Tuning a minibinder against an MqsR family toxin

The starting design is a 94-residue minibinder, modelled with its third helix lying along a largely helical face of a type II toxin-antitoxin system MqsR family toxin from Bacillales. The structures and outcomes described here are plausible predictions from a model, and none has been measured.

Target: MPRIAEPREIIDFLTAVKHVAARPGGFDLIPRKETLNVLAEHGWGRSFPRTVVRSLTIRNYSHTDADRDRPGEIWVFGTRIQSVSFYIKLKLDRVDGRHMVRCLSFHPEREGMEPLRFPYQVP

Starting binder: MTLEELADEIFSLFKDFFERERKKEKGRKALKLLDIIKREYEKRSFPFLEENGSEKERVENFLIKGENLYNYMDNKDEEVEEAFKKIERELEKK

Structure prediction before any mutation:
Amino acid sequence: MPRIAEPREIIDFLTAVKHVAARPGGFDLIPRKETLNVLAEHGWGRSFPRTVVRSLTIRNYSHTDADRDRPGEIWVFGTRIQSVSFYIKLKLDRVDGRHMVRCLSFHPEREGMEPLRFPYQVP
Amino acid sequence: MTLEELADEIFSLFKDFFERERKKEKGRKALKLLDIIKREYEKRSFPFLEENGSEKERVENFLIKGENLYNYMDNKDEEVEEAFKKIERELEKK
């Protein structure tokens, strides 16, 4: 079951993500079929998810999952782009002593997925 | 403005806003979190961030943390938003 992180944890995570993603080589878009298809369908470059991630706030936070196979956690966010809810999975990874942002998913929310929760969205 | 002056302005901006919200639970929590973030700024100990980053980067990260804490609050304040966007623009000039 996914957990709901405390605001402090989310603020710390997002600050690190935005900082690391701004550096050369700091943002790695994982080339999943679903992610690449949506980019192609919209004519978006592979840098577009990085731009979206840089705009995320705590209001976009959904939930945090354990990584099934390795250390660390997977952080799930949602945002609306052109009136469609997008599902965004992020992980802070360490490679050779420095952090890297892995964007594991960037695609529309679909039936059968763990639902986006938005615990800190303002009513 | 110097980077140190911008950092002081960041703290004052968000502190003033959260103080106006102090009667609410989120406002009180935001004040406590802002104090923690300020101490981490002073000690160069932001979680997941390198201690030896540039001073510009450190002030930028302080602003980002303040903005995210602001977005935790239930209320919006257009003047506060304009103010931290102005600080962001000043930082970009550095």
């Amino acid at each position: 079951m996914p957990r709901i992180a405390e605001p402090r944890e989310i603020i710390d995570f997002l600050t690190a993500v935005k900082h690391v993603a701004a550096r050369p080589g700091g943002f790695d878009l994982i080339p999943r079929k679903e992610t690449l298809n949506v980019l192609a369908e919209h004519g978006w470059g592979r840098s577009f998810p990085r731009t979206v991630v840089r705009s995320l706030t705590i209001r976009n936070y959904s939930h945090t999952d354990a990584d099934r196979d390795r250390p660390g956690e997977i952080w799930v966010f949602g945002t609306r782009i052109q009136s469609v809810s997008f599902y965004i999975k992020l992980k802070l990874d360490r490679v050779d002593g420095r952090h890297m942002v892995r964007c594991l998913s960037f695609h529309p929310e679909r039936e059968g997925m763990e639902p986006l929760r938005f615990p800190y969205q303002v009513p | 403005m110097t980077l140190e002056e911008l950092a002081d302005e960041i703290f004052s901006l968000f502190k003033d806003f959260f103080e106006r919200e102090r009667k609410k639970e989120k406002g009180r929590k935001a004040l406590k979190l802002l104090d923690i973030i300020k101490r981490e700024y002073e000690k160069r100990s932001f979680p997941f961030l390198e201690e030896n980053g540039s001073e510009k980067e450190r002030v930028e990260n302080f602003l980002i943390k303040g903005e995210n804490l602001y977005n935790y609050m239930d209320n919006k304040d257009e003047e506060v938003e304009e103010a931290f966007k102005k600080i962001e623009r000043e930082l970009e000039k550095k």

The binder's third helix runs past the target's Ile11, Thr15, Lys18 and His19, ending near Arg59. Phe48, in the preceding loop, rests on the target's Asp12, Ala16 and Leu92. Binder residues Glu40, Glu57 and Lys65 form salt bridges with the target's Arg8, Arg23 and Asp12, respectively. Each mutant is made from the incumbent, the best design so far, and compared with it.

1. Is the E57D+N71D+M73G mutant predicted to bind worse than the incumbent? Yes, far worse, and it finds no reliable pose. Glu57 normally pairs with the target's Arg23, while Asn71 and Met73 make backbone hydrogen bonds to its Arg59. Aspartate's shorter reach or glycine's flexibility could weaken these anchors.

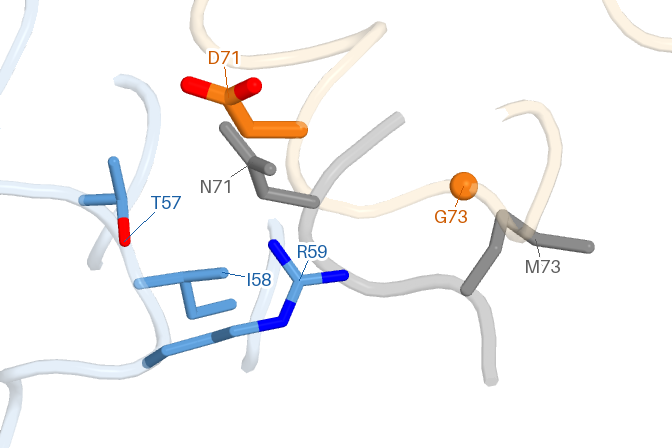
N71D+M73G near the target's Thr57, Ile58 and Arg59, with old side chains gray, new ones orange and target residues blue. The close-ups each come from a single predicted structure, whose polar contacts are dashed; the discussion ignores those that don't recur across predictions.

2. Is F48Y+L69R+Y72L expected to let the binder engage the target more strongly? No, far less strongly, with no dependable pose. All three replacements alter packing residues: Phe48 in the loop, Leu69 against the target's Ile11, and Tyr72 against its Pro7, Ile58 and Tyr120. A charge beside Ile11 or the lost ring at 72 may be costly.

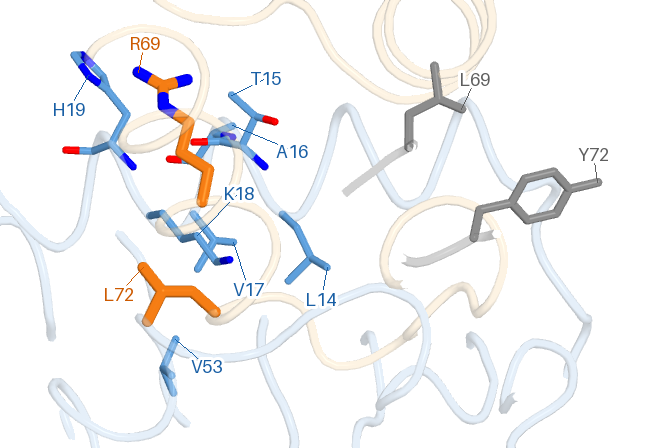
Y72L+L69R overlaid on the incumbent's pose, with target residues Leu14 to His19.

3. Were the binder to carry I36W+I64Q+N71R, how would it fare? Likely far worse, as the model cannot place it confidently. Ile36, in the second helix, only grazes the target's Arg8, while Ile64 rests on its Thr15 and Lys18. Glutamine makes that contact more polar, and Arg71 could be repelled by the target's Arg59.

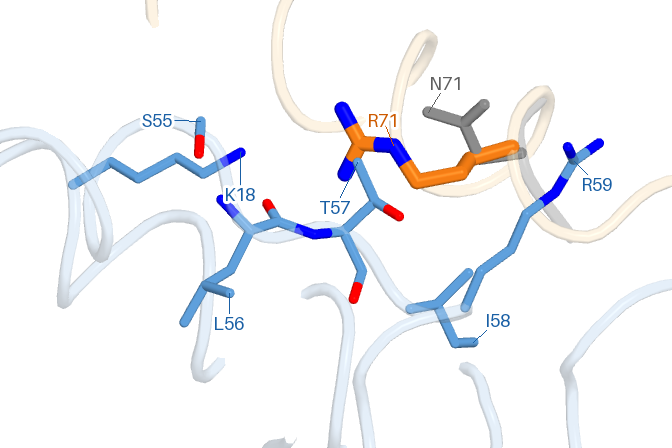
N71R overlaid on the incumbent's pose, with the target's Lys18, Thr57 and Arg59.

4. Does E50K+N68K+K76G improve predicted binding? No, it is a large regression, without a trustworthy pose. In the incumbent, Glu50 has no steady contact, Asn68 hydrogen-bonds to the backbone of the target's Ile58, and Lys76 sits near its Arg59. Two new lysines may outweigh any relief from removing that last like-charge pairing.

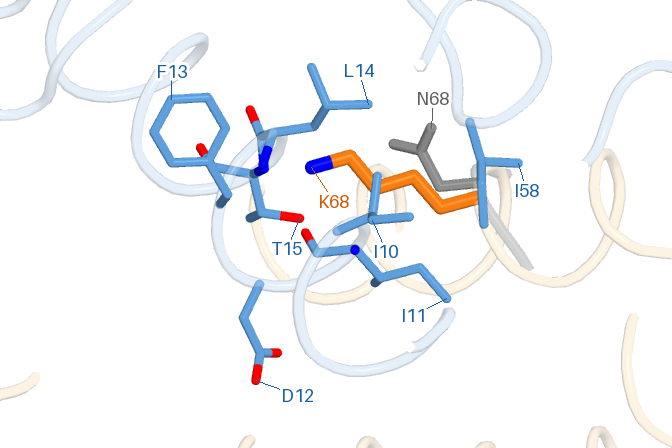
N68K overlaid on the incumbent's pose, with the target's Ile11, Thr15 and Ile58.

5. Is the E50R mutant predicted to bind worse than the incumbent? Yes, it is worse. Glu50 holds no lasting contact, but arginine in this loop position approaches the target's Arg23 and Arg98. Repulsion is the likely cost, so even a seemingly idle position can matter.

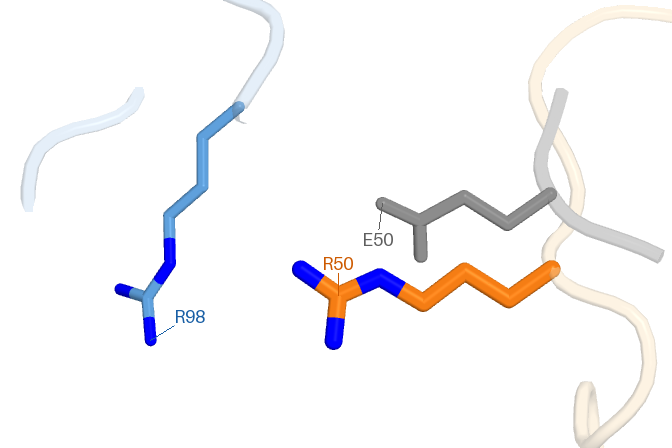
E50R with the target's Arg98.

6. Should L33Y+N61Q+K65R make the modelled binder hold more strongly? No, much less strongly. Tyr33 adds the target's Pro7 to the existing Arg8 contact, Gln61 keeps the hydrogen bond to His19 but leaves Thr15, and Arg65 preserves lysine's contacts. Elsewhere, the binder's Asn68 gains hydrogen bonds, but Lys29 loses the target's Glu6 and Pro7, and Leu49 loses Ala16. The bulkier side chains may disturb the fit.

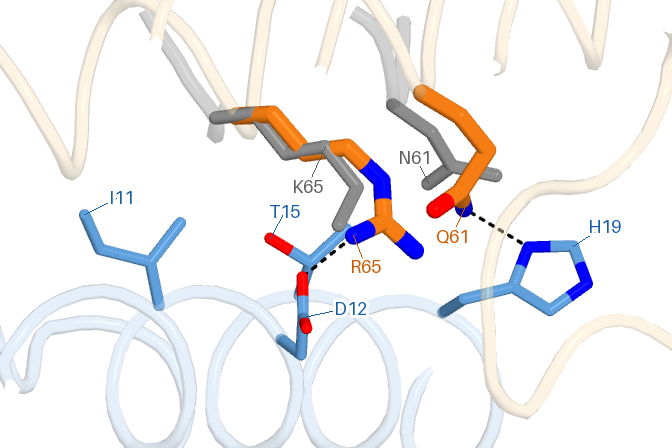
K65R+N61Q with the target's Ile11, Asp12, Thr15 and His19.

7. How would a binder carrying L6I+F48Y+K76L fare? Likely far better, and it becomes the incumbent. Tyr48 keeps phenylalanine's packing and adds a backbone hydrogen bond with the target's His99. Leu76 lies against the target's Arg59, trading like-charge repulsion for nonpolar contact. Position 6, in the first helix, has no steady contact before or after. Asn68 gains hydrogen bonds to the target's Thr15 and Lys18, though mutant 6 has those too. The changes at 48 and 76 are plausible contributors, but neither is isolated.

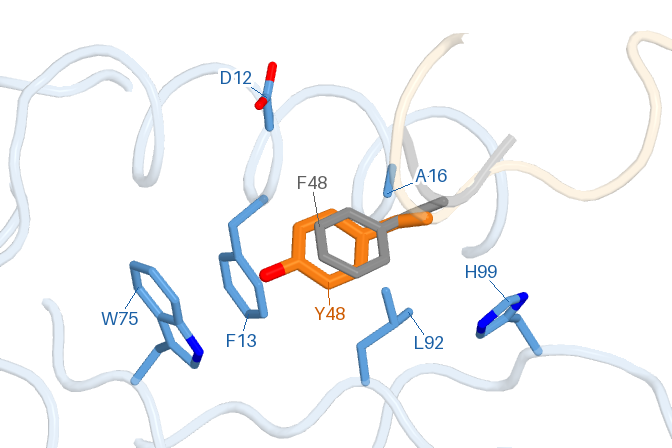
F48Y with the target's Asp12, Ala16, Leu92 and His99.

8. Does I36L+D74Q+L76M represent a predicted improvement? No, a large regression. Leu36 still meets the target's Arg8, but Gln74 settles on its Gln121, whereas aspartate brushes Arg59 and Val122. Met76 gives up the packing on Arg59, and Met73 loses its backbone hydrogen bond there. Asn68 reverts to bonding with the target's Ile58. A looser hold around Arg59 may explain the decline.

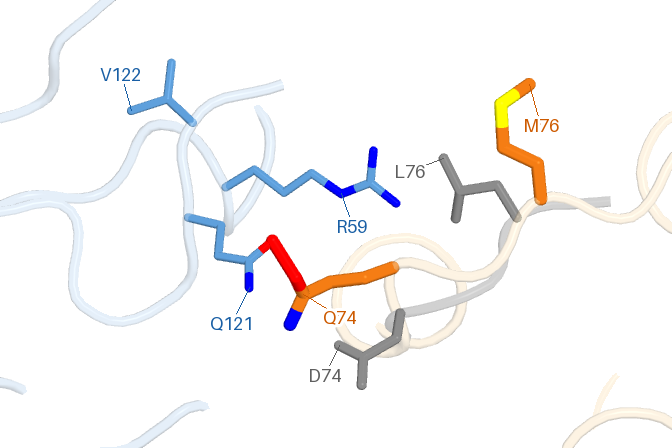
D74Q+L76M with the target's Arg59, Gln121 and Val122.

9. Is the I64L mutant predicted to bind worse than the incumbent? No, it is better, and Leu64 is carried forward. In the incumbent, Ile64 packs only on the target's Thr15, while leucine also reaches Lys18. Branching farther from the backbone probably helps it meet lysine's hydrocarbon stem, and leucine generally suits helices well.

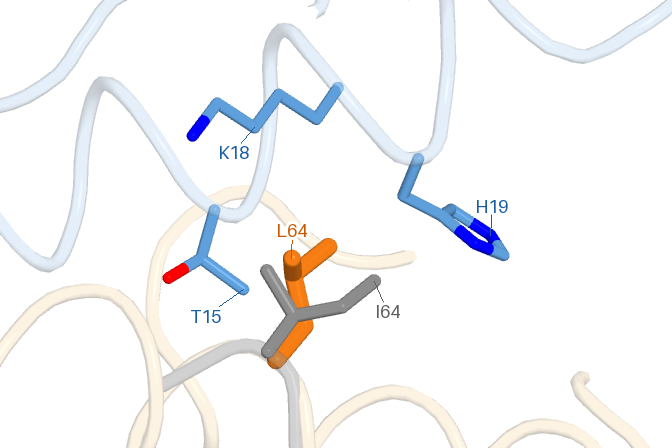
I64L with the target's Thr15, Lys18 and His19.

10. Is E50S expected to strengthen engagement? No, it weakens it. Glu50 only skims the target's Arg98 and His99, yet serine loses that contact, and the binder's Tyr48 loses its backbone hydrogen bond with His99. Glutamate may help position the loop against this positive patch.

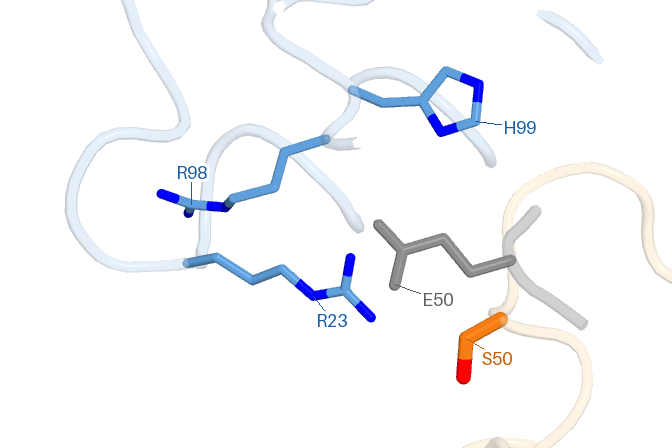
E50S with the target's Arg23, Arg98 and His99.

11. Were the binder to carry N61Y+N71H+M73I, how would it compare? Likely better, and all three replacements enter the incumbent. Asn61 contacts only the target's His19, whereas Tyr61 spans Thr15, Ala16 and His19 and hydrogen-bonds to Ala16's backbone. His71 and Ile73 preserve the backbone bonds to the target's Arg59. Nearby packing shifts, with Leu64 reaching the target's His19 and Leu49 leaving Ala16. The ring's broader coverage is a reasonable explanation, although Tyr61 is not tested alone.

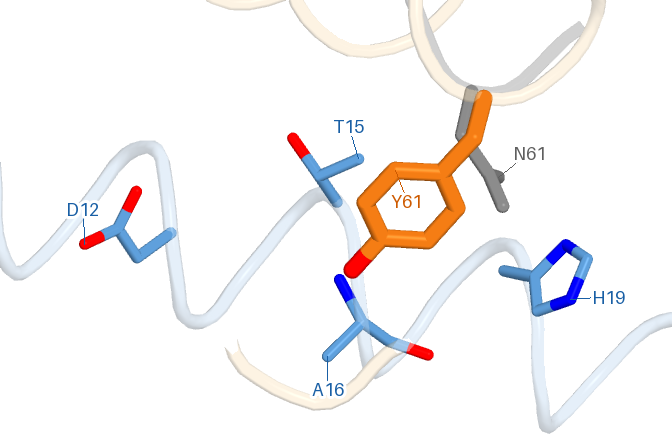
N61Y with the target's Thr15, Ala16 and His19.

12. Does E40M+N68K+L69A improve modelled binding? No, it is a large regression, and the binder adopts a different pose. Met40 loses the salt bridge to the target's Arg8, and Ala69 loses the packing on Ile11. Lys68 abandons asparagine's hydrogen bonds to Thr15 and Lys18 for the target's Gly25 and Asp28. Removing three anchors together probably dislodges the binder.

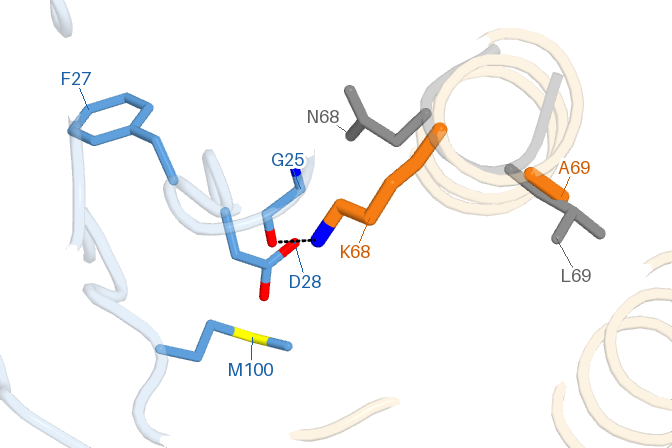
N68K+L69A, with the old binder overlaid on the new pose, near the target's Gly25 and Asp28.

13. Is the P47H+E50I+Y61D mutant predicted to bind worse than the incumbent? Yes, far worse. His47 keeps proline's contact with the target's Asp12. Glu50 by now forms a salt bridge with the target's Arg23, which isoleucine trades for packing on His19. Asp61 hydrogen-bonds to His19 but no longer covers Thr15 or Ala16. Losing the bridge, the ring or both could account for the drop.

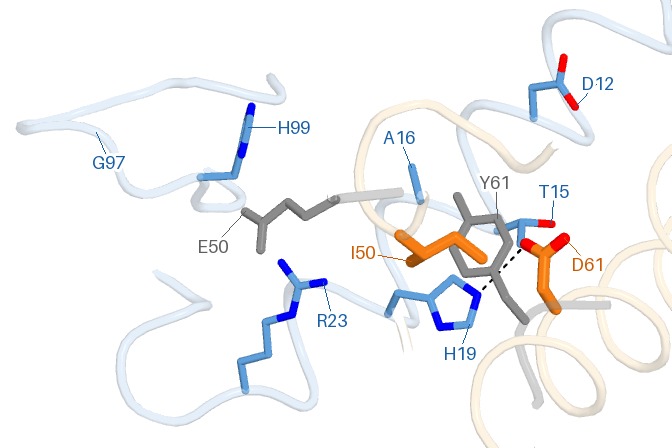
Y61D+E50I with the target's Thr15, Ala16, His19 and Arg23.

14. Is P47Y predicted to let the binder engage more strongly? No, about as strongly, so Pro47 stays. Tyrosine keeps this loop position's contact with the target's Asp12 and adds Ala16. The contacts do not explain why that brings no clear benefit.

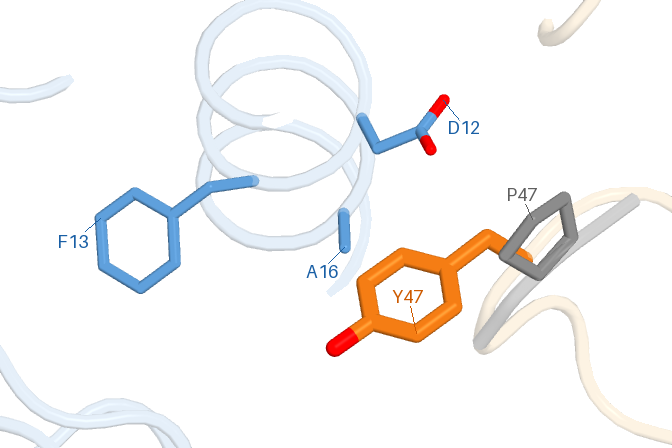
P47Y with the target's Asp12, Phe13 and Ala16.

15. How would a binder carrying E50D+E57D+I73G fare? Likely far worse, with no convincing pose. Both glutamates pair with the target's Arg23 in the incumbent, and Glu57 also hydrogen-bonds to its His19. Aspartates may fall short of these partners, while glycine could loosen the backbone that holds the target's Arg59.

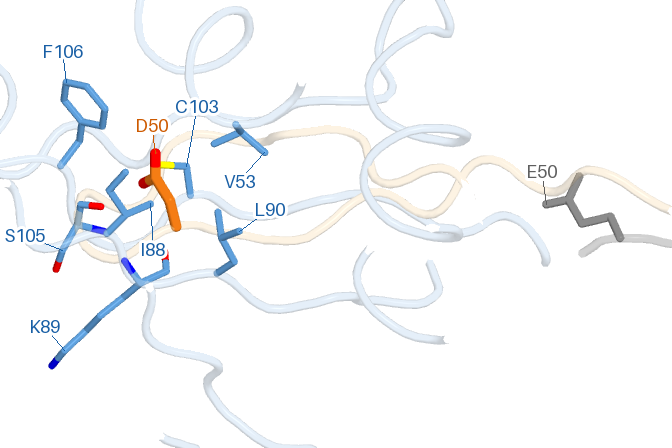
E50D overlaid on the incumbent's pose, with the target's Ile88, Lys89 and Leu90.

16. Does E50D alone improve predicted binding? No, it is a large regression, again without a reliable pose. Aspartate keeps the charge but is one methylene shorter, perhaps too short to bridge to the target's Arg23, or differently suited to the loop's shape. This replacement alone could account for mutant 15.

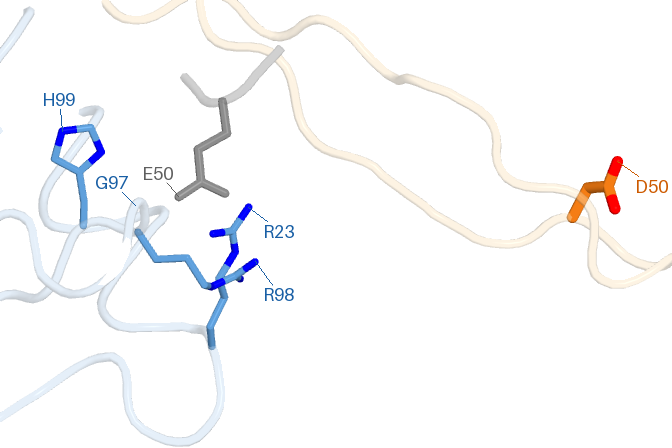
E50D overlaid on the incumbent's pose, with the target's Arg23, Arg98 and His99.

The best design overall is mutant 11, which carries L6I+F48Y+N61Y+I64L+N71H+M73I+K76L relative to the start. It is predicted to bind far better, with a confidently modelled interface.

Final binder: MTLEEIADEIFSLFKDFFERERKKEKGRKALKLLDIIKREYEKRSFPYLEENGSEKERVEYFLLKGENLYHYIDNLDEEVEEAFKKIERELEKK

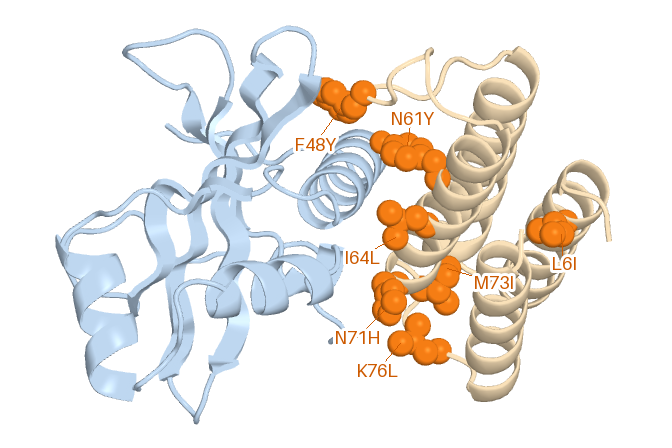
The final complex, with the target pale blue, the binder pale orange and side chains that differ from the start as orange spheres.

The predictions favor broad packing along the target's helix from Ile11 to His19. The binder supplies this with aromatic rings at 48 and 61, leucines at 64 and 69, and Tyr72 against the target's Pro7 and Ile58. Asn68 adds hydrogen bonds to the target's Thr15 and Lys18. Around its Arg59, the favored arrangement is backbone hydrogen bonding from binder positions 71, 73 and 74, with nonpolar Leu76 alongside.

The predictions also favor long, complementary charged side chains: the binder's Glu50 and Glu57 for the target's Arg23, Glu40 for Arg8, and Lys65 for Asp12. Single replacements give the clearest support to Leu64 and Glu50, and they argue against reversing, removing or shortening the negative side chain at 50. Aspartate at 57, lysine at 68, glycine at 73 and a charged or tiny residue at 69 also look best avoided, though these appear only in combined mutants.